Side-chain replacements in a nanobody designed against FlbT

The starting design is a 123-residue nanobody (VHH) that sits on a largely helical surface of its target, the flagellar protein FlbT from Oryzomonas rubra.

Target sequence: MPLKLTLKPQEKVIIGGAVVKNGASTSHFTIENNVPVLRQADILTEAEATTPCRRIYLALQLMYIDEDNCAVTLPIFSALVDELLEAVPSMKELISKTNQYTLNKEYYQALKQAKKLIAYEEELLINVSKSC

Starting binder sequence: QVQLVESGGGLAQAGGSLRLSCAASGRTITWIYAAWFRQPPGKEREFVAAGWWNNPSTYYADSVKGRFTISRDNAKNTVYLQMNSLKPEDTAVYYCAAVVSSDDDSDGARDYWGQGTQVTVSS

Modelled complex:
Amino acid sequence: MPLKLTLKPQEKVIIGGAVVKNGASTSHFTIENNVPVLRQADILTEAEATTPCRRIYLALQLMYIDEDNCAVTLPIFSALVDELLEAVPSMKELISKTNQYTLNKEYYQALKQAKKLIAYEEELLINVSKSC
Amino acid sequence: QVQLVESGGGLAQAGGSLRLSCAASGRTITWIYAAWFRQPPGKEREFVAAGWWNNPSTYYADSVKGRFTISRDNAKNTVYLQMNSLKPEDTAVYYCAAVVSSDDDSDGARDYWGQGTQVTVSS
Repeated sequence: MPLKLTLKPQEKVIIGGAVVKNGASTSHFTIENNVPVLRQADILTEAEATTPCRRIYLALQLMYIDEDNCAVTLPIFSALVDELLEAVPSMKELISKTNQYTLNKEYYQALKQAKKLIAYEEELLINVSKSC
Repeated sequence: QVQLVESGGGLAQAGGSLRLSCAASGRTITWIYAAWFRQPPGKEREFVAAGWWNNPSTYYADSVKGRFTISRDNAKNTVYLQMNSLKPEDTAVYYCAAVVSSDDDSDGARDYWGQGTQVTVSS
């Protein structure tokens, strides 16, 4: 199904593994074929990957945008999953679902699950800081 | 454009040590993580070790845990694999791999591989 995109001035988007930065004006176009797309709001930078769940998201993002060259990333993803399962048992079902999508190479669905991991992690951090 | 070049391979005796180096060249690079893989004779390439560039977290295959250590030198854009207590089973071509990115270029984050360096461990 074609995807219509409207990009703000200077907005970045990842399309089929290419990083595209829009120019000075709003742009409108359609992606006619099925390729990986990540809008700027969904792109996590390496500088932002400061927590275990954000590192999981970044690993999935890398595998989603460049599936052909991701042999390096999968072992790191697997290790992060194992560490999180040991450290935070309450995340077990969310992590397992994320891992299932990843093993099935459904990376966009895995990214959507990983957003839930990040949200849960943020709730845990907020609750810890308020319990003083 | 990034090139990874491994060095430090060679012959070692069982129980011995070797230190592999992997130097990156290229203009502006931001490492995300680096890894070592190996391909034993007649076998498929297998994972050895990996580490985040900006984080001390490291990961190892079970067969090398406690014997091998991955490390890096940010100033030299170099990653290392310290291999201690070497076994004949460690004989393989060792490959450096990395995921790197640049905020200012058009390529984003990419996997890069070195050409490999031979390690041979005699009994």

Numbering is sequential along each chain. All structures and binding effects described here are computed, not measured in a laboratory.

The binder's Tyr33, in CDR1, lies against target Leu62, Val72, Thr73 and Ile76, while Thr30 and Ile32 meet target Glu46. In CDR2, Trp52 covers target Arg55, Leu58, Ile76 and Leu80. CDR3 reaches target Leu62, Asn69 and Val72, and framework aromatics rest on target Val72 and Pro75. Each step is compared with the reference, the best design up to that point.

1. With Gly108Val, the predicted affinity of the binder for the target rises. This CDR3 glycine only grazes target Val19, whereas valine packs against target Ile65, probably burying nonpolar surface that glycine cannot cover. The variant becomes the reference.

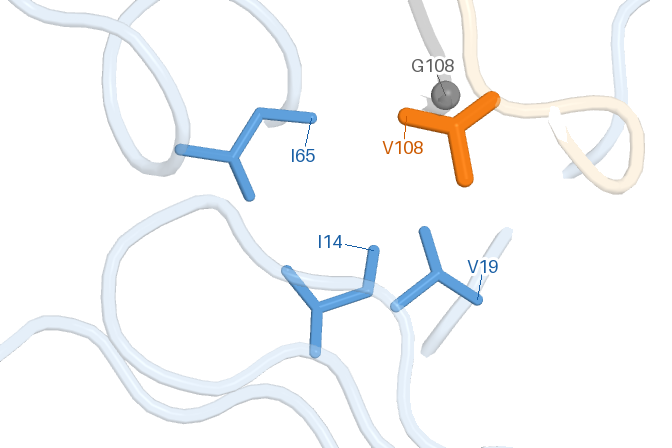
Gly108Val with target Ile14, Val19 and Ile65; close-ups show the old side chain in gray, the new one in orange and target residues in blue. Only one of the repeated predictions is pictured each time, with dashes for its possible hydrogen bonds; the description keeps to bonds found in a majority of the models.

2. Introduced into the reference, Ala109Val produces a predicted loss in binding. The CDR3 alanine lightly touches target Leu62 and Ile65, and valine packs on Leu62. However, binder Asp111 now lies near target Asp66, and repulsion between these acids may outweigh the packing. Alanine stays.

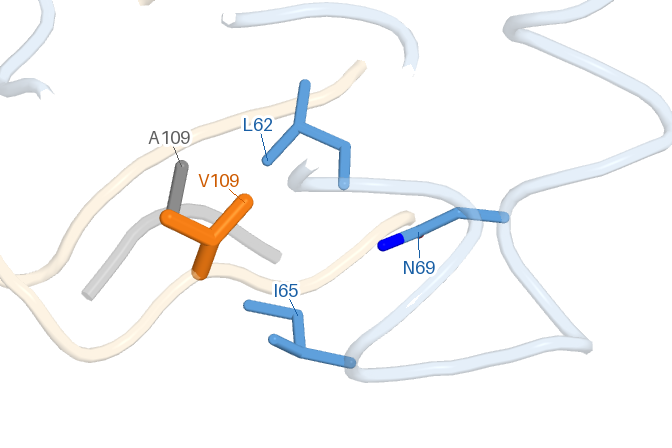
Ala109Val with target Leu62, Ile65 and Asn69.

3. By the model's reckoning, the Val99Met variant is a weaker binder than the reference. Valine in CDR3 bridges target Leu62 and Val72. The longer methionine keeps Leu62 but trades Val72 for polar Asn69, apparently a poorer match, and is not retained.

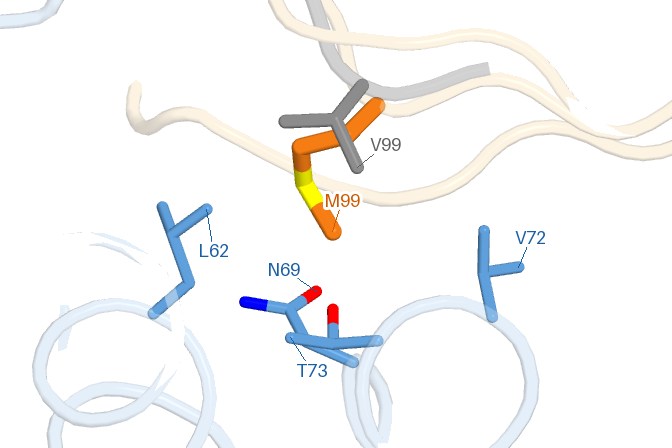
Val99Met with target Leu62, Asn69, Val72 and Thr73.

4. The next variant, Asp111Lys, is predicted to bind far more loosely than the reference. The CDR3 aspartate lies against target Asn69 and Val72, but the lysine variant cannot be placed reliably on the target. A long, positive side chain may not fit here, and aspartate stays.

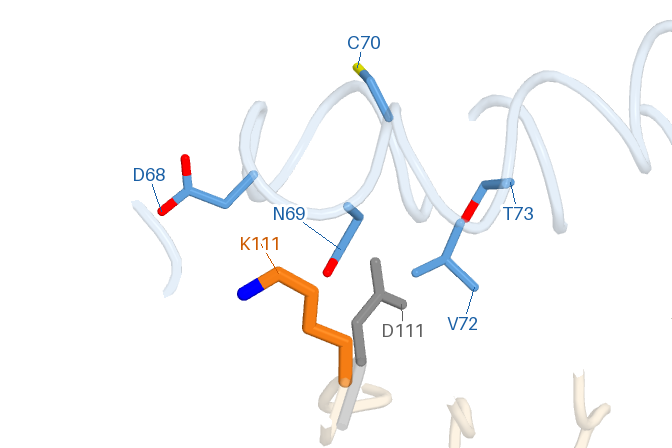
Asp111Lys with target Asp68, Asn69, Val72 and Thr73.

5. Against the target, Val99Gln makes for a much worse binder in the prediction and is dropped. No dependable arrangement of the complex emerges. Valine's contacts with target Leu62 and Val72 are nonpolar, so a longer side chain ending in an amide is plausibly wrong in both shape and chemistry.

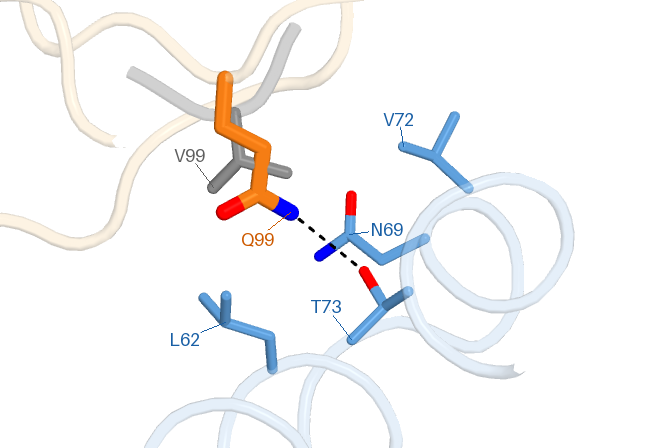
Val99Gln with target Leu62, Asn69, Val72 and Thr73.

6. As a variant of the reference, Ser106Tyr is expected to bind more weakly. The CDR3 serine skims target Lys12 and Val19, and tyrosine packs on Val19. This added contact does not explain the loss. Serine is kept.

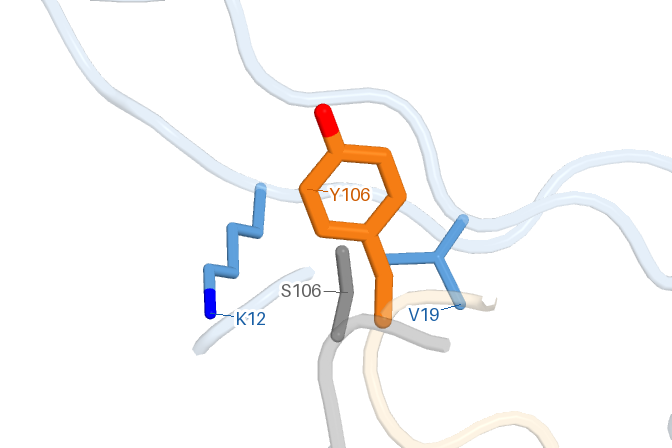
Ser106Tyr with target Lys12 and Val19.

7. With Ser106Phe, computed affinity stays about where it was. The ring packs on both target Lys12 and Val19, which serine only brushes. Elsewhere, binder Phe37 gains target Ala71 and binder Tyr33 loses its packing on target Thr73. Covering this strand surface seems to offer little net benefit, and the reference stands.

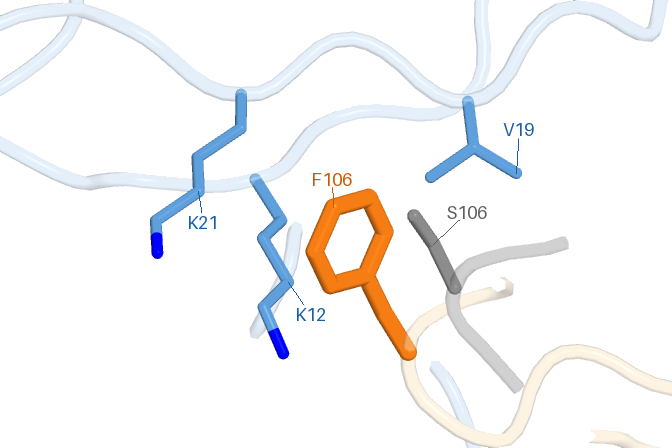
Ser106Phe with target Lys12, Val19 and Lys21.

8. Introduced into the reference, Tyr33Arg produces a large predicted loss in binding and is discarded. Tyrosine covers target Leu62, Val72, Thr73 and Ile76 and hydrogen-bonds to Thr73. With arginine the binder's position becomes uncertain, probably because a charge is costly to bury in this mostly nonpolar patch.

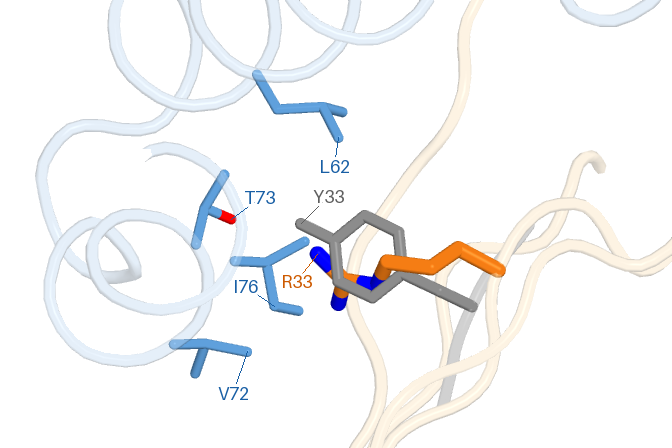
Tyr33Arg with target Leu62, Val72, Thr73 and Ile76.

9. By the model's reckoning, the Ala50Leu variant is a far weaker binder than the reference. The CDR2 alanine already packs on target Ile76, and leucine yields no trustworthy complex. There may be room for little more than a methyl group, so alanine remains.

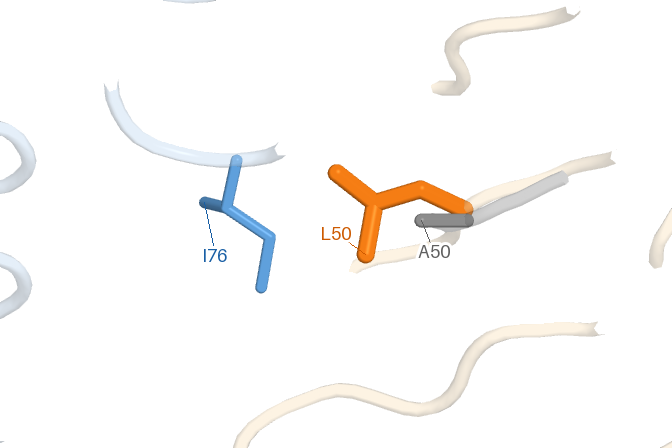
Ala50Leu with target Ile76.

10. The next variant, Ala109Pro, is predicted to bind more tightly and becomes the reference. Proline turns alanine's marginal contact with target Leu62 into packing. Valine also did so in step 2, so the advantage may lie in proline holding the CDR3 backbone in a suitable shape.

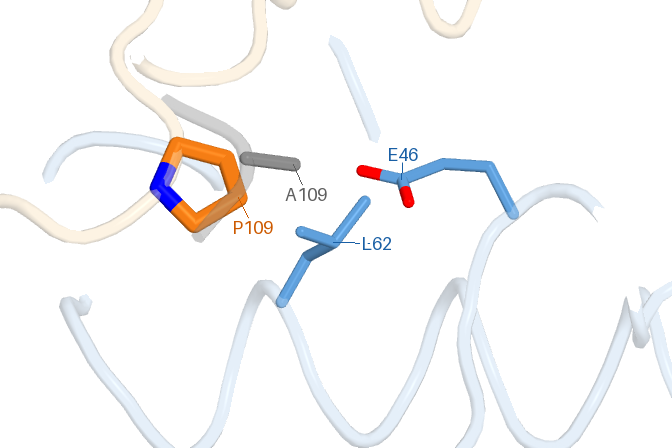
Ala109Pro with target Glu46 and Leu62.

11. Against the target, Asn55Ser + Ser106Val makes for a worse predicted binder. In CDR2, serine hydrogen-bonds to target Arg55, which asparagine hardly reaches, while position 106 still only skims target Val19. Binder Tyr59 also gains a hydrogen bond to target Glu83. These contacts do not account for the loss, and neither replacement is kept.

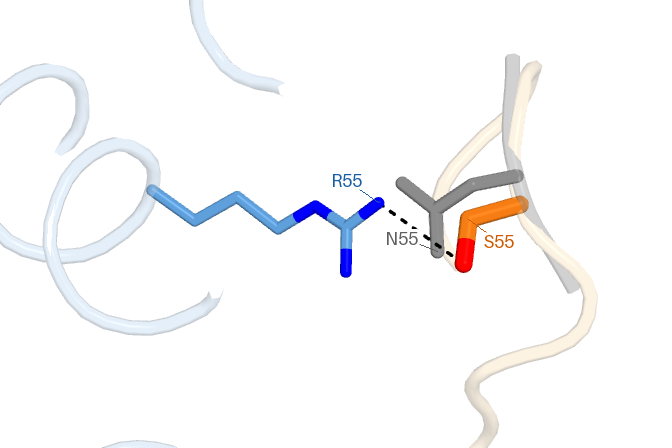
Asn55Ser with target Arg55.

12. As a variant of the reference, Ala50Glu + Val99Thr is expected to bind far more weakly and is dropped. No reliable complex is obtained. Glutamate would bring bulk and charge against target Ile76, and threonine a hydroxyl between target Leu62 and Val72. Either could be responsible.

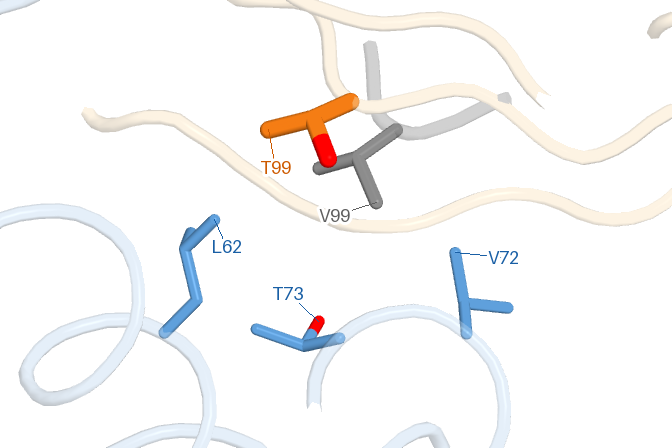
Val99Thr with target Leu62, Val72 and Thr73.

13. With Tyr33Ile + Asn55Asp, predicted affinity rises, and the pair enters the reference. Isoleucine keeps tyrosine's packing on target Thr73 and Ile76 but gives up Leu62, Val72 and the hydrogen bond. Aspartate converts a faint contact with target Arg55 into a salt bridge, and binder Tyr59 gains target Ile76. The charge pairing is a plausible contributor, although neither replacement is tested alone.

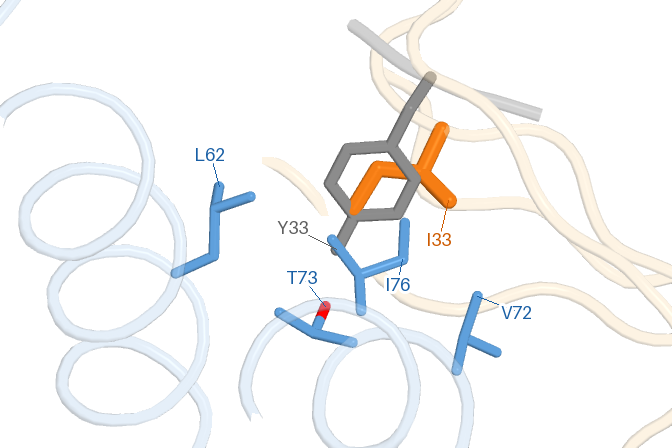
Tyr33Ile with target Leu62, Val72, Thr73 and Ile76.

14. Introduced into the reference, Thr30Arg + Trp52Phe + Ser106Pro produces a predicted loss in binding. Arginine forms a salt bridge with target Glu46, where threonine by now has no steady contact. Phenylalanine keeps tryptophan's contacts with target Arg55, Leu58 and Ile76, exchanging Ala59 for Leu80. Proline, like serine, only grazes target Val19. The contacts reveal no clear cause, and the set is not adopted.

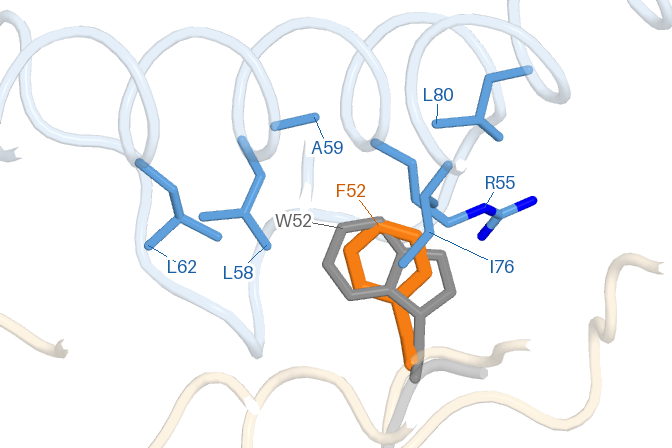
Trp52Phe with target Arg55, Leu58, Ala59, Leu62, Ile76 and Leu80.

15. By the model's reckoning, the Asp107Glu variant is about as good a binder as the reference. Both acids make only glancing contact with target Val19, so the extra length appears to find no partner in this part of CDR3. Aspartate stays.

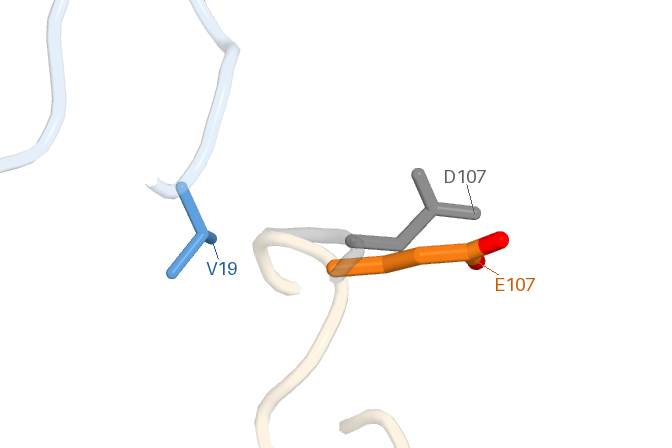
Asp107Glu with target Val19.

16. The next variant, Ala35Val, is predicted to bind about as tightly as the reference. Valine in CDR1 packs on target Val72, which alanine scarcely touches. Binder Trp52 gains target Leu80, Arg110 pairs with target Asp66, and the Asp111 backbone hydrogen-bonds to target Asn69. Why these additions bring no gain is unclear, and the reference stands.

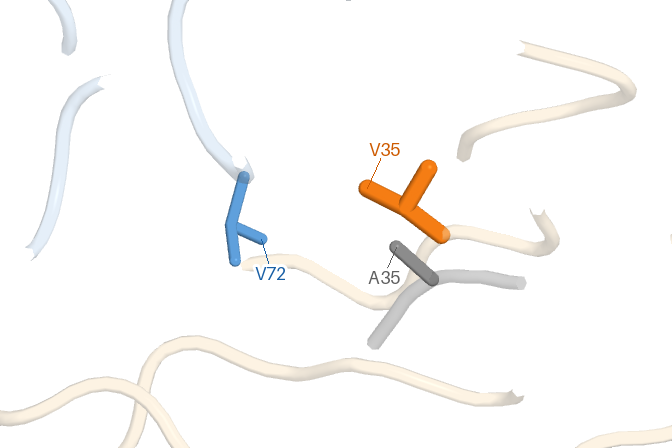
Ala35Val with target Val72.

17. Against the target, Ile33Val makes for an essentially unchanged binder in the prediction. The shorter side chain keeps target Ile76 but loses Thr73. New polar contacts may compensate: binder Arg110 engages target Asp66 and the Gly17 backbone, and binder Asp111 reaches the backbone of target Ala71. Isoleucine is retained.

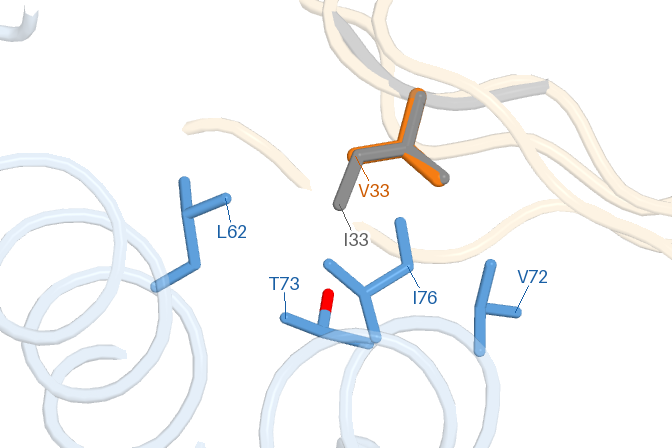
Ile33Val with target Leu62, Val72, Thr73 and Ile76.

18. As a variant of the reference, Trp52Phe + Ser57Lys + Asp111Ala is expected to bind more strongly and is adopted. Phenylalanine again exchanges target Ala59 for Leu80. In CDR2, serine only brushes target Arg55, whereas lysine forms a salt bridge with target Glu83, which also hydrogen-bonds to binder Tyr59. Alanine gives up aspartate's packing on target Asn69 and Val72 but bonds to Asn69 through its backbone. Binder Pro109 gains target Ile65 and a backbone hydrogen bond to Asn69, while binder Ile33 loses target Ile76. The new salt bridge and the removal of an acid near target Asp66 may both help, but no replacement is isolated.

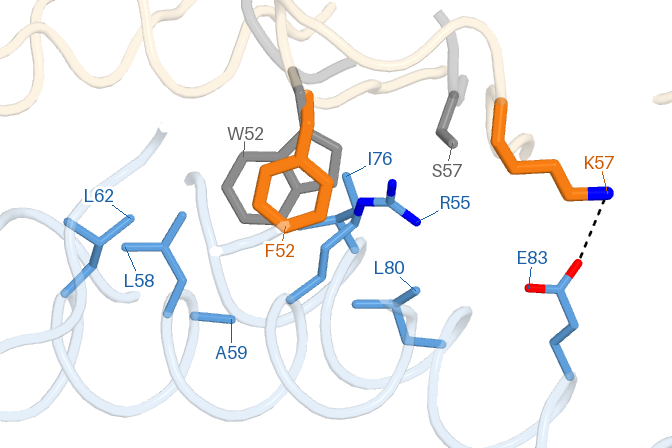
Trp52Phe and Ser57Lys with target Arg55, Leu58, Ile76, Leu80 and Glu83.

The best design overall carries Tyr33Ile + Trp52Phe + Asn55Asp + Ser57Lys + Gly108Val + Pro109 in place of alanine + Asp111Ala. It is predicted to bind far better than the starting design, with a confidently modelled interface.

Final binder sequence: QVQLVESGGGLAQAGGSLRLSCAASGRTITWIIAAWFRQPPGKEREFVAAGFWNDPKTYYADSVKGRFTISRDNAKNTVYLQMNSLKPEDTAVYYCAAVVSSDDDSDVPRAYWGQGTQVTVSS

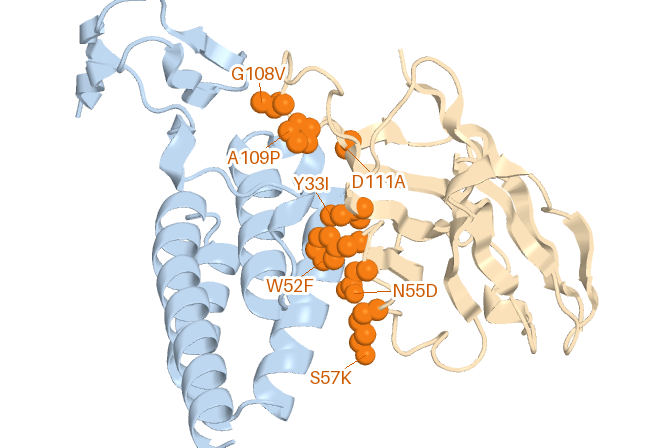
The final complex, with the target in pale blue, the binder in pale orange and side chains that differ from the start as orange spheres.

The predictions favor a closely fitted nonpolar center. The binder needs a small residue at 50 against target Ile76, valine at 99 between target Leu62 and Val72, and a hydrophobic residue at 33, where valine does about as well as isoleucine. Binder Phe52 and Tyr59 cover the surface around target Ile76 and Leu80, while framework Phe37, Phe47 and Trp113 cover the region of target Val72 and Pro75. The gains traceable to single replacements come from binder Val108 and Pro109, which finally lie against target Ile14, Leu62 and Ile65.

Around this center, the favored design pairs opposite charges: binder Asp55 with target Arg55, Lys57 with target Glu83, and Arg110 with target Asp66. It has a small, neutral residue at 111, although the replacements at 55, 57 and 111 are supported only in combination. The predictions argue against arginine at binder position 33, bulk at 50, longer or polar side chains at 99, valine at 109 and lysine at 111. Larger residues at 35, 106 and 107 bring no predicted gain, even where they add contact.